Mutating a minibinder against a Microvirga OmpR family regulator

The target is a DNA-binding response regulator of the OmpR family from Microvirga, possibly a single domain of it.

Target sequence: MRILILEDDPAIAFDLQAILEGEGHEIVDSVSSLAEVYEHIDDDLDCALLDIDVVGGKSFGVAEMLMERHIPFAFVSASNPSDLPCNLQEAAFVAKPFEERALLRAVMDIAPHQFPC

Starting binder, 77 residues: NIEDSAEKFLNLLERAILRGDPIEMVESYIVTFLKFFRRMKRKGMYTPRVRRLERRLNRLIKMFKRKYGVGGWRPPQ

Modelled complex:
């Protein structure tokens, strides 16, 4: 899958990229700010992984934009999923700290029909 | 490319050590690298370039121990 990462902690961003590329996914980019996500909106993305608190604020507006574009996504965050806005409560969520298997399961669950294998 | 990303992250670790960043941050970066190299070996992706990056990490760990006065520091597990 072609995946965009929004994460402003370099260690977490690198860990996500290493896990996902080790499983054969392509990381289109790993960006640290909300503004940078919009640079990839016209890319051919299969899904996105969103930290909630990043440079520029919370990623809820980005999540809503991805929903409008029918781009699957999951939150990867230390926040409590019960604190999500109501319209985002059904979004896939991976709690930090995360295990490799939990991350990989979440990615496959949000885009199972977009992945030919 | 993950090998390029690993090199950039090693540069960040080196700068963090030289700046004297909080020990918890530096430890977190080192642990992330130890997990990365373990994964690359497990996946059969332990290329000559990855081995050179691991040797560079080992030198940075020695620098970390000296600068932070933690000669007894051991990586987790």
């Amino acid at each position: 899958m072609r995946i965009l990462i929004l994460e402003d902690d370099p260690a977490i961003a690198f860990d996500l990229q290493a896990i996902l590329e080790g499983e054969g996914h392509e990381i289109v980019d790993s960006v640290s700010s909300l503004a940078e996500v919009y640079e990839h909106i016209d890319d051919d993305l299969d899904c996105a992984l969103l930290d909630i608190d990043v440079v520029g604020g919370k990623s809820f507006g980005v999540a809503e934009m991805l929903m409008e574009r029918h781009i699957p996504f999951a939150f990867v965050s230390a926040s409590n999923p019960s604190d999500l806005p109501c319209n985002l409560q059904e979004a896939a969520f991976v709690a930090k700290p995360f295990e490799e298997r939990a991350l990989l399961r979440a990615v496959m669950d949000i885009a199972p029909h977009q992945f030919p294998c | 490319n993950i090998e390029d990303s690993a090199e950039k992250f090693l540069n960040l670790l080196e700068r963090a050590i030289l700046r004297g960043d909080p020990i918890e941050m530096v430890e977190s970066y080192i642990v992330t690298f130890l997990k990365f190299f373990r994964r690359m070996k497990r996946k059969g992706m332990y290329t000559p370039r990855v081995r050179r990056l691991e040797r560079r990490l080992n030198r940075l760990i020695k620098m970390f121990k000296r600068k932070y006065g933690v000669g007894g520091w051991r990586p987790p597990q």

All structures and binding changes here come from a model's predictions of each variant's interface, not from measurement.

Step 1. Phe9→Met + Met45→Tyr is computed to be unfavorable relative to the parent, the best design so far and here the starting binder. Phe9, in the binder's first helix, lies against target Pro10, Ala11 and Phe14, while Met45, in a loop, only grazes target Gly22. The model cannot place the variant reliably, so its new contacts are unknown and neither mutation can be singled out.

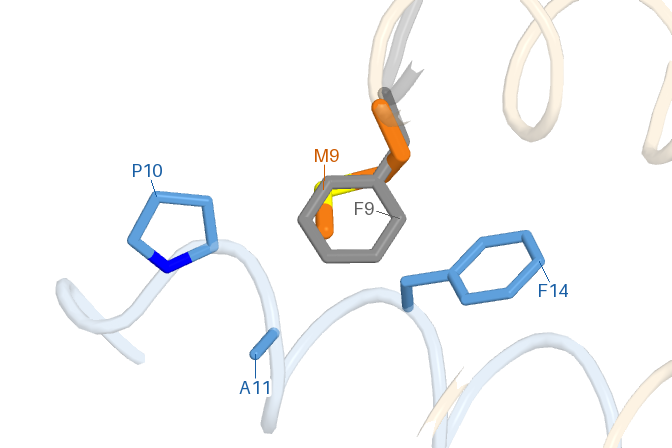
Phe9→Met beside target Pro10, Ala11 and Phe14, with the old side chain gray, the new one orange and target residues blue. Throughout, dashed lines are the polar contacts of just the one model drawn; only those that persist from model to model count as bonds in the text.

Step 2. Ser5→Ala + Lys35→Arg + Phe36→Ile + Arg42→Gln is much less likely to bind, by the model. In the parent, Ser5 hydrogen-bonds to target Gln17. On the binder's second helix, Phe36 covers target Phe14 and Ala18, and Lys35 and Arg42 form salt bridges with target Asp15 and Glu100, respectively. No dependable binding mode emerges. Losing a hydroxyl, an aromatic ring and a positive charge together may account for that.

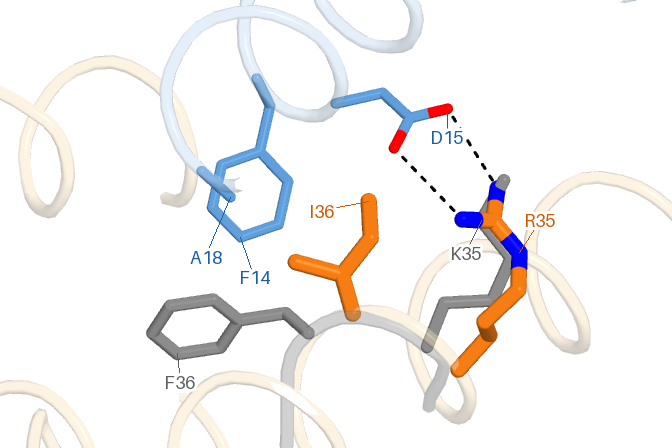
Phe36→Ile and Lys35→Arg near target Phe14, Asp15 and Ala18.

Step 3. Ala6→Lys + Arg42→Gln is computed to be strongly unfavorable. Ala6 sits against the ring of target Phe14, where a long, charged lysine may not fit, and neutral glutamine cannot keep the salt bridge to target Glu100. Either could be why the model finds no convincing placement.

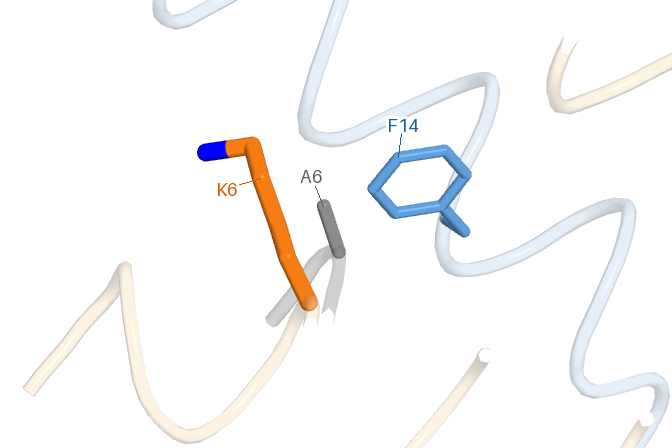
Ala6→Lys near target Phe14, with the variant superimposed on the parent's pose.

Step 4. With Tyr29→Arg + Phe36→Ile, the model makes binding far less likely. The parent's second helix presents Tyr29 to target Ala11, and Phe36 to target Phe14 and Ala18. The variant's position is uncertain, but replacing both rings, one with a charged group, plausibly leaves this nonpolar surface poorly covered.

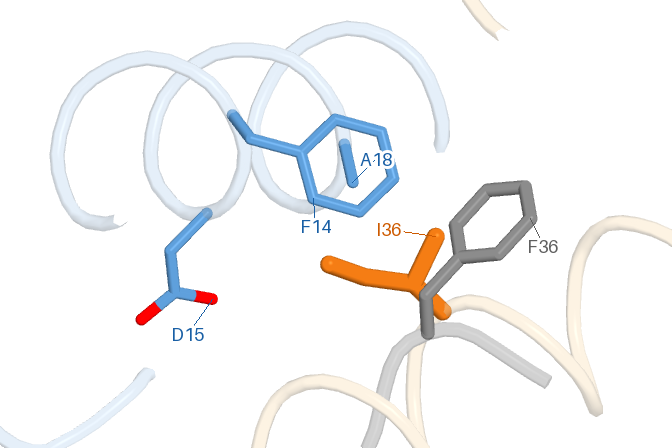
Phe36→Ile beside target Phe14, Asp15 and Ala18.

Step 5. Ser5→Leu + Ala6→Gln + Phe9→Glu + Lys35→Gln is computed to be highly unfavorable. The parent's residues 5, 6 and 9 all touch target Phe14. The mutations enlarge the first two, put an acid at the third and remove the charge that pairs with target Asp15. No reliable complex is predicted, and the blame cannot be divided.

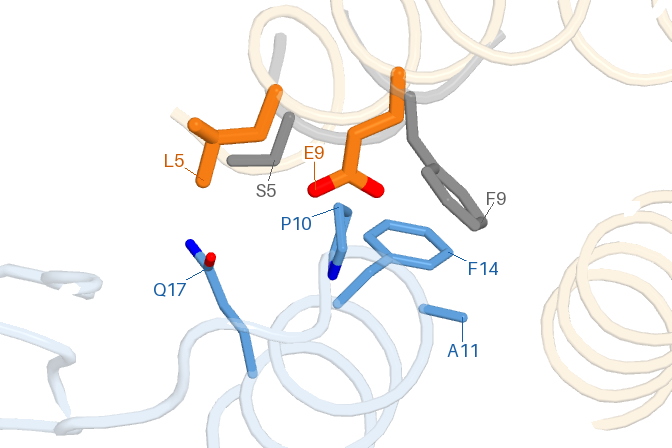
Phe9→Glu and Ser5→Leu near target Pro10, Ala11, Phe14 and Gln17, with the variant overlaid on the parent's pose.

Step 6. Phe9→Met alone is less likely to bind, by the model. Methionine reaches the same target residues as phenylalanine, Pro10, Ala11 and Phe14, so the contacts do not explain the drop. A flat, rigid ring may fit this patch better than a flexible chain does.

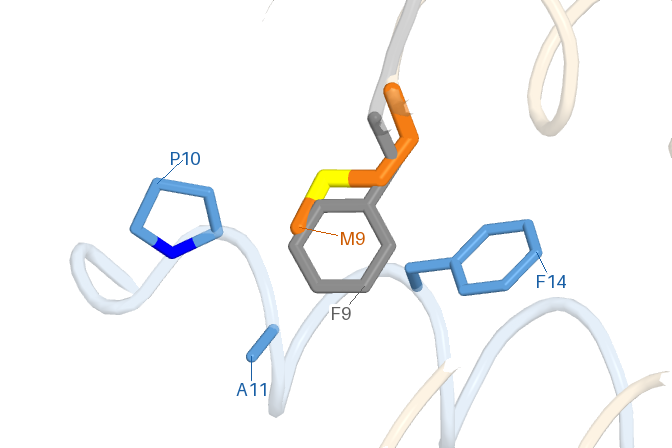
Phe9→Met against target Pro10, Ala11 and Phe14.

Step 7. Ser5→Thr + Phe33→Leu + Lys35→Arg + Met45→Arg is computed to be favorable, and the variant becomes the parent. Thr5 touches target Phe14 and Gln17, and its hydrogen bond goes to target Glu21 where serine's went to Gln17. Leu33 keeps the contact with target Phe14, and Arg35 keeps the salt bridge to target Asp15. Arg45 rests on target Gly22 and hydrogen-bonds to its backbone, which methionine's side chain cannot do.

Elsewhere, binder Lys43 gains a salt bridge to target Glu100, while binder Ile2 loses touch with target Phe14 and Gln17. The added polar contacts may drive the gain, but the credit belongs to the set.

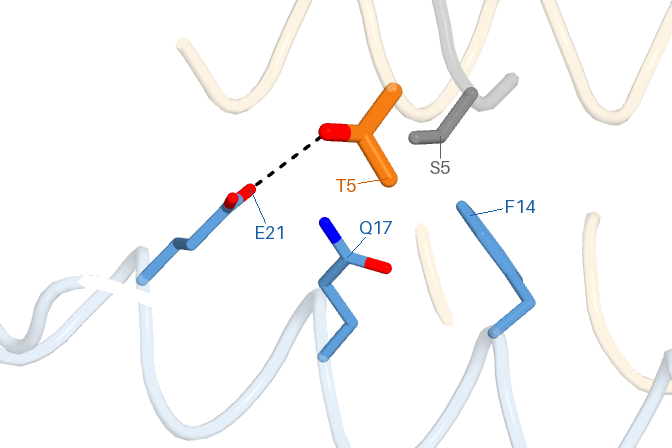
Ser5→Thr among target Phe14, Gln17 and Glu21.

Step 8. For Ala6→Met + Arg35→Lys, the computed effect is very unfavorable, and the binder has no trustworthy position on the target. Lysine at 35 already paired with target Asp15 in the starting design, so suspicion falls more on Met6, which may crowd target Phe14 where alanine fits. The step does not isolate it.

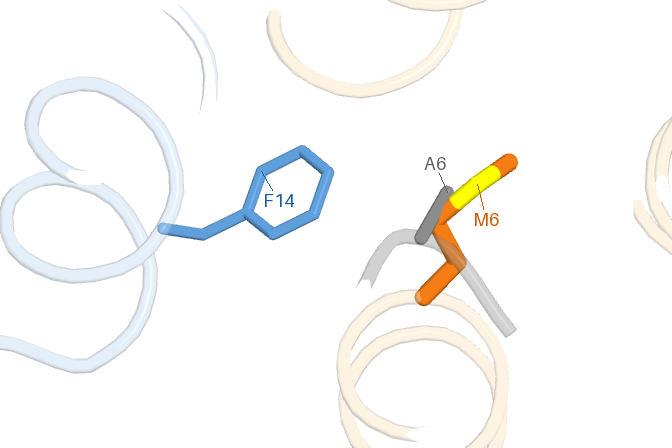
Ala6→Met next to target Phe14.

Step 9. Leu33→Ala + Phe36→Met is far less likely to bind, by the model. Both parent side chains press against target Phe14, and Phe36 also reaches target Ala18. Shortening one and removing the other's ring probably hollows out this hydrophobic contact, though the modelled complex is too uncertain to show it.

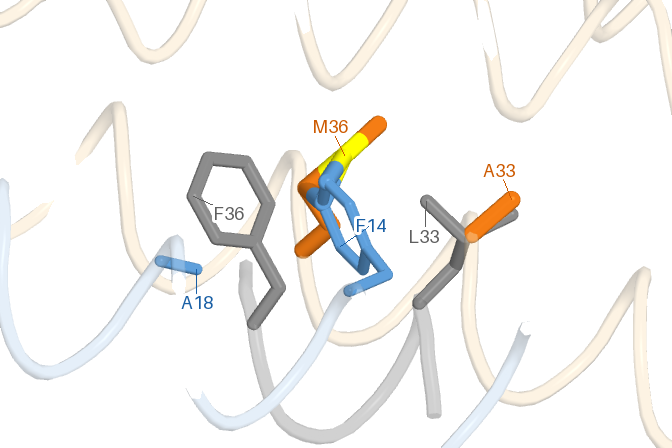
Phe36→Met and Leu33→Ala by target Phe14 and Ala18.

Step 10. Tyr29→Phe is computed to be about neutral, and the parent keeps tyrosine. Either ring lies against target Pro10 and Ala11, which suggests that the hydroxyl adds little here.

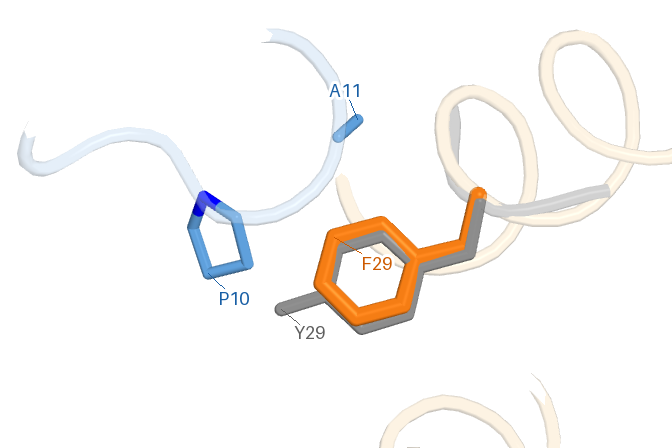
Tyr29→Phe beside target Pro10 and Ala11.

Step 11. Thr32→Ser makes the design more likely to bind, by the model, and is carried forward. On the second helix, threonine touches target Ala11 and Phe14. Serine keeps the Phe14 contact and forms a hydrogen bond to target Asp15, while binder Arg39 loses its salt bridge to that aspartate. Dropping the methyl group may free the hydroxyl to turn toward the carboxylate.

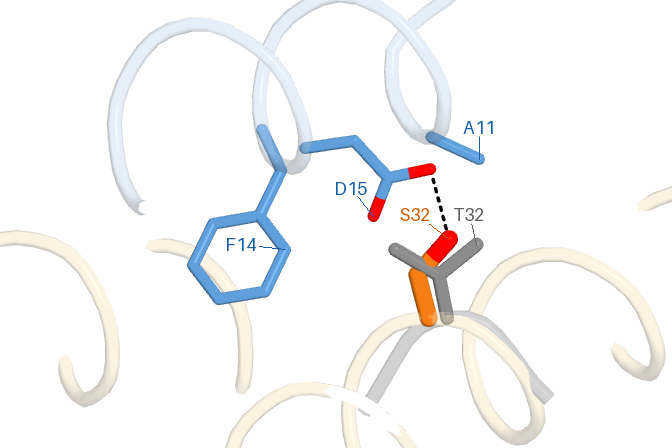
Thr32→Ser near target Ala11, Phe14 and Asp15.

Step 12. Ser32→Trp is computed to be severely unfavorable. Serine sits against target Phe14 and bonds to target Asp15, whereas with tryptophan the model settles on no credible arrangement. The indole is probably too large for a site that takes serine or threonine, and the hydroxyl is gone too.

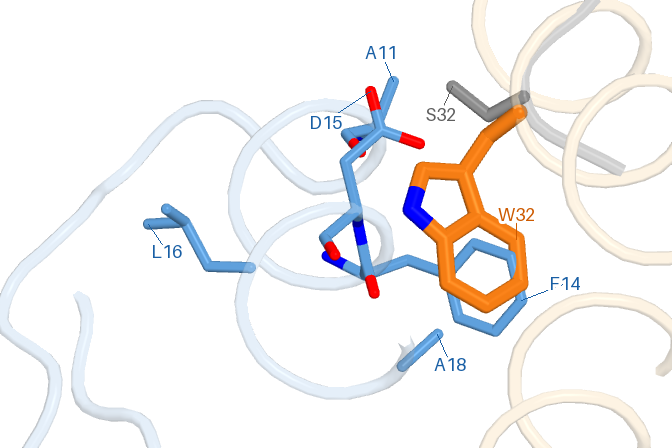
Ser32→Trp near target Ala11, Phe14, Asp15, Leu16 and Ala18, with the variant placed on the parent's pose.

Step 13. Ile2→Val + Leu12→Phe, both in the first helix, is computed to be favorable and gives the new parent. Val2 stays on target Ala18 but no longer reaches target Glu21, and Phe12 meets target Pro10 as leucine did. Contact with target Ala11 is gained by binder Ser32 and lost by binder Phe9. These shifts do not clearly explain the gain. An aromatic face may suit the proline ring, but neither mutation is tested alone.

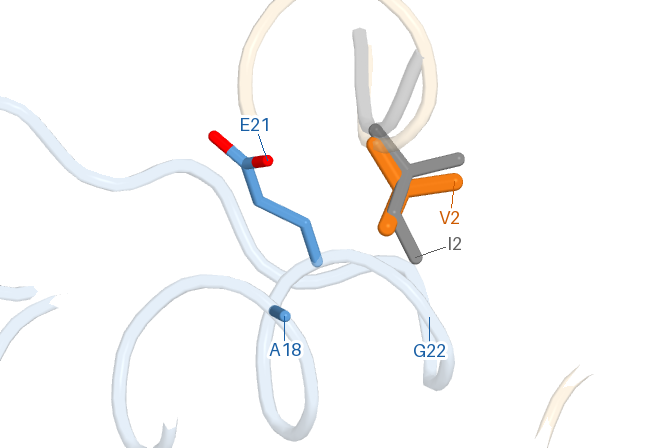
Ile2→Val beside target Ala18, Glu21 and Gly22.

Step 14. By the model, Tyr29→Trp is less likely to bind. Tryptophan still touches target Pro10 and Ala11, but binder Ser32 loses a hydrogen bond that it makes to the backbone of target Ala11 in the parent. Since tyrosine and phenylalanine fare alike, the larger double ring may be nudging the second helix out of place.

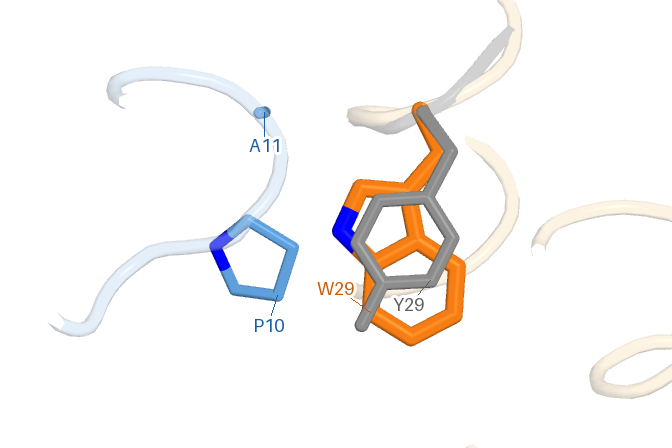
Tyr29→Trp against target Pro10 and Ala11.

Step 15. The pair Ala6→Lys + Arg42→His is computed to be strongly unfavorable, leaving the binding mode unresolved. Lysine again replaces the small residue facing target Phe14, and histidine, shorter and mostly uncharged, is a poor substitute for arginine opposite target Glu100. As in step 3, the two effects cannot be separated.

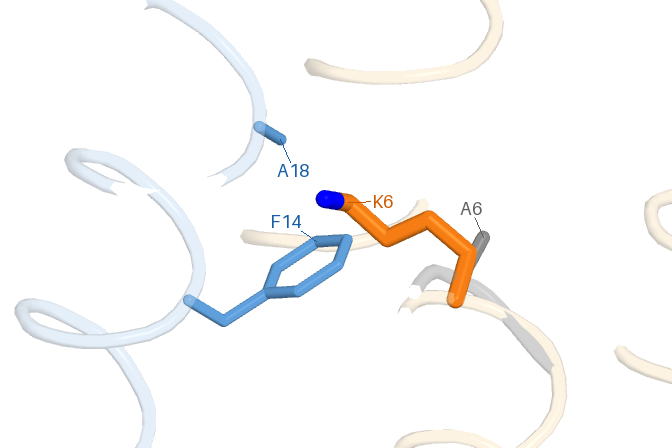
Ala6→Lys near target Phe14 and Ala18, with the variant set onto the parent's pose.

Step 16. Val2→Ile + Thr5→Ser + Ser32→Thr + Arg45→Met, which restores four starting residues, is much less likely to bind, by the model. Ser5 bonds to target Gln17 instead of Glu21, Thr32 lacks serine's hydrogen bonds to target Ala11 and Asp15, and Met45 has no lasting contact in place of the bond to target Gly22. Binder Tyr29 also leaves target Pro10. Ile2 gains a backbone hydrogen bond to target Glu21, and binder Phe9 regains target Ala11, but these apparently do not make up for the losses.

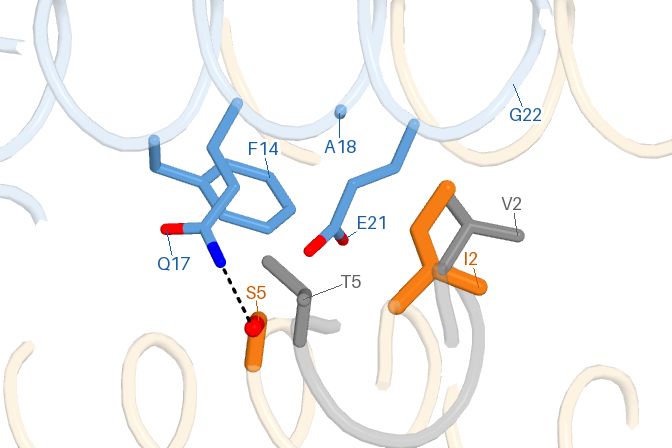
Thr5→Ser and Val2→Ile near target Phe14, Gln17, Ala18, Glu21 and Gly22.

The best design is the one from step 13, carrying Ile2→Val + Ser5→Thr + Leu12→Phe + Thr32→Ser + Phe33→Leu + Lys35→Arg + Met45→Arg. By the model it is far more likely to bind than the start, and its interface is predicted with confidence.

Final binder: NVEDTAEKFLNFLERAILRGDPIEMVESYIVSLLRFFRRMKRKGRYTPRVRRLERRLNRLIKMFKRKYGVGGWRPPQ

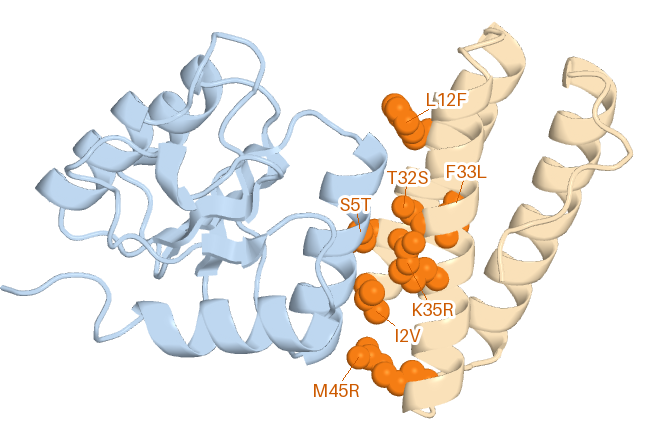
The whole final complex, with the target pale blue, the binder pale orange and side chains that differ from the start as orange spheres.

The predictions favor a binder that surrounds target Phe14 with a mix of small and hydrophobic side chains: Thr5, Ala6 and Phe9 from the first helix, and Ser32, Leu33 and Phe36 from the second. Beside this core, target Pro10 takes the rings of binder Phe9, Phe12 and Tyr29, and target Ala18 takes binder Val2 and Phe36. Single mutations favor phenylalanine over methionine at 9, tyrosine or phenylalanine over tryptophan at 29, and a small serine at 32, where it can bond to target Ala11 and Asp15.

Around the edge, the favored design meets acids with positive charge: binder Arg35 pairs with target Asp15, Arg42 with target Glu100, and Lys43 with target Glu23 and Glu100. Binder Thr5 and Arg45 add hydrogen bonds to target Glu21 and the Gly22 backbone. The clearest thing to avoid is bulk at binder position 32. Enlarging Ala6, replacing the ring of Phe36 and removing the charge of Arg42 also look risky, although each appears only alongside other mutations.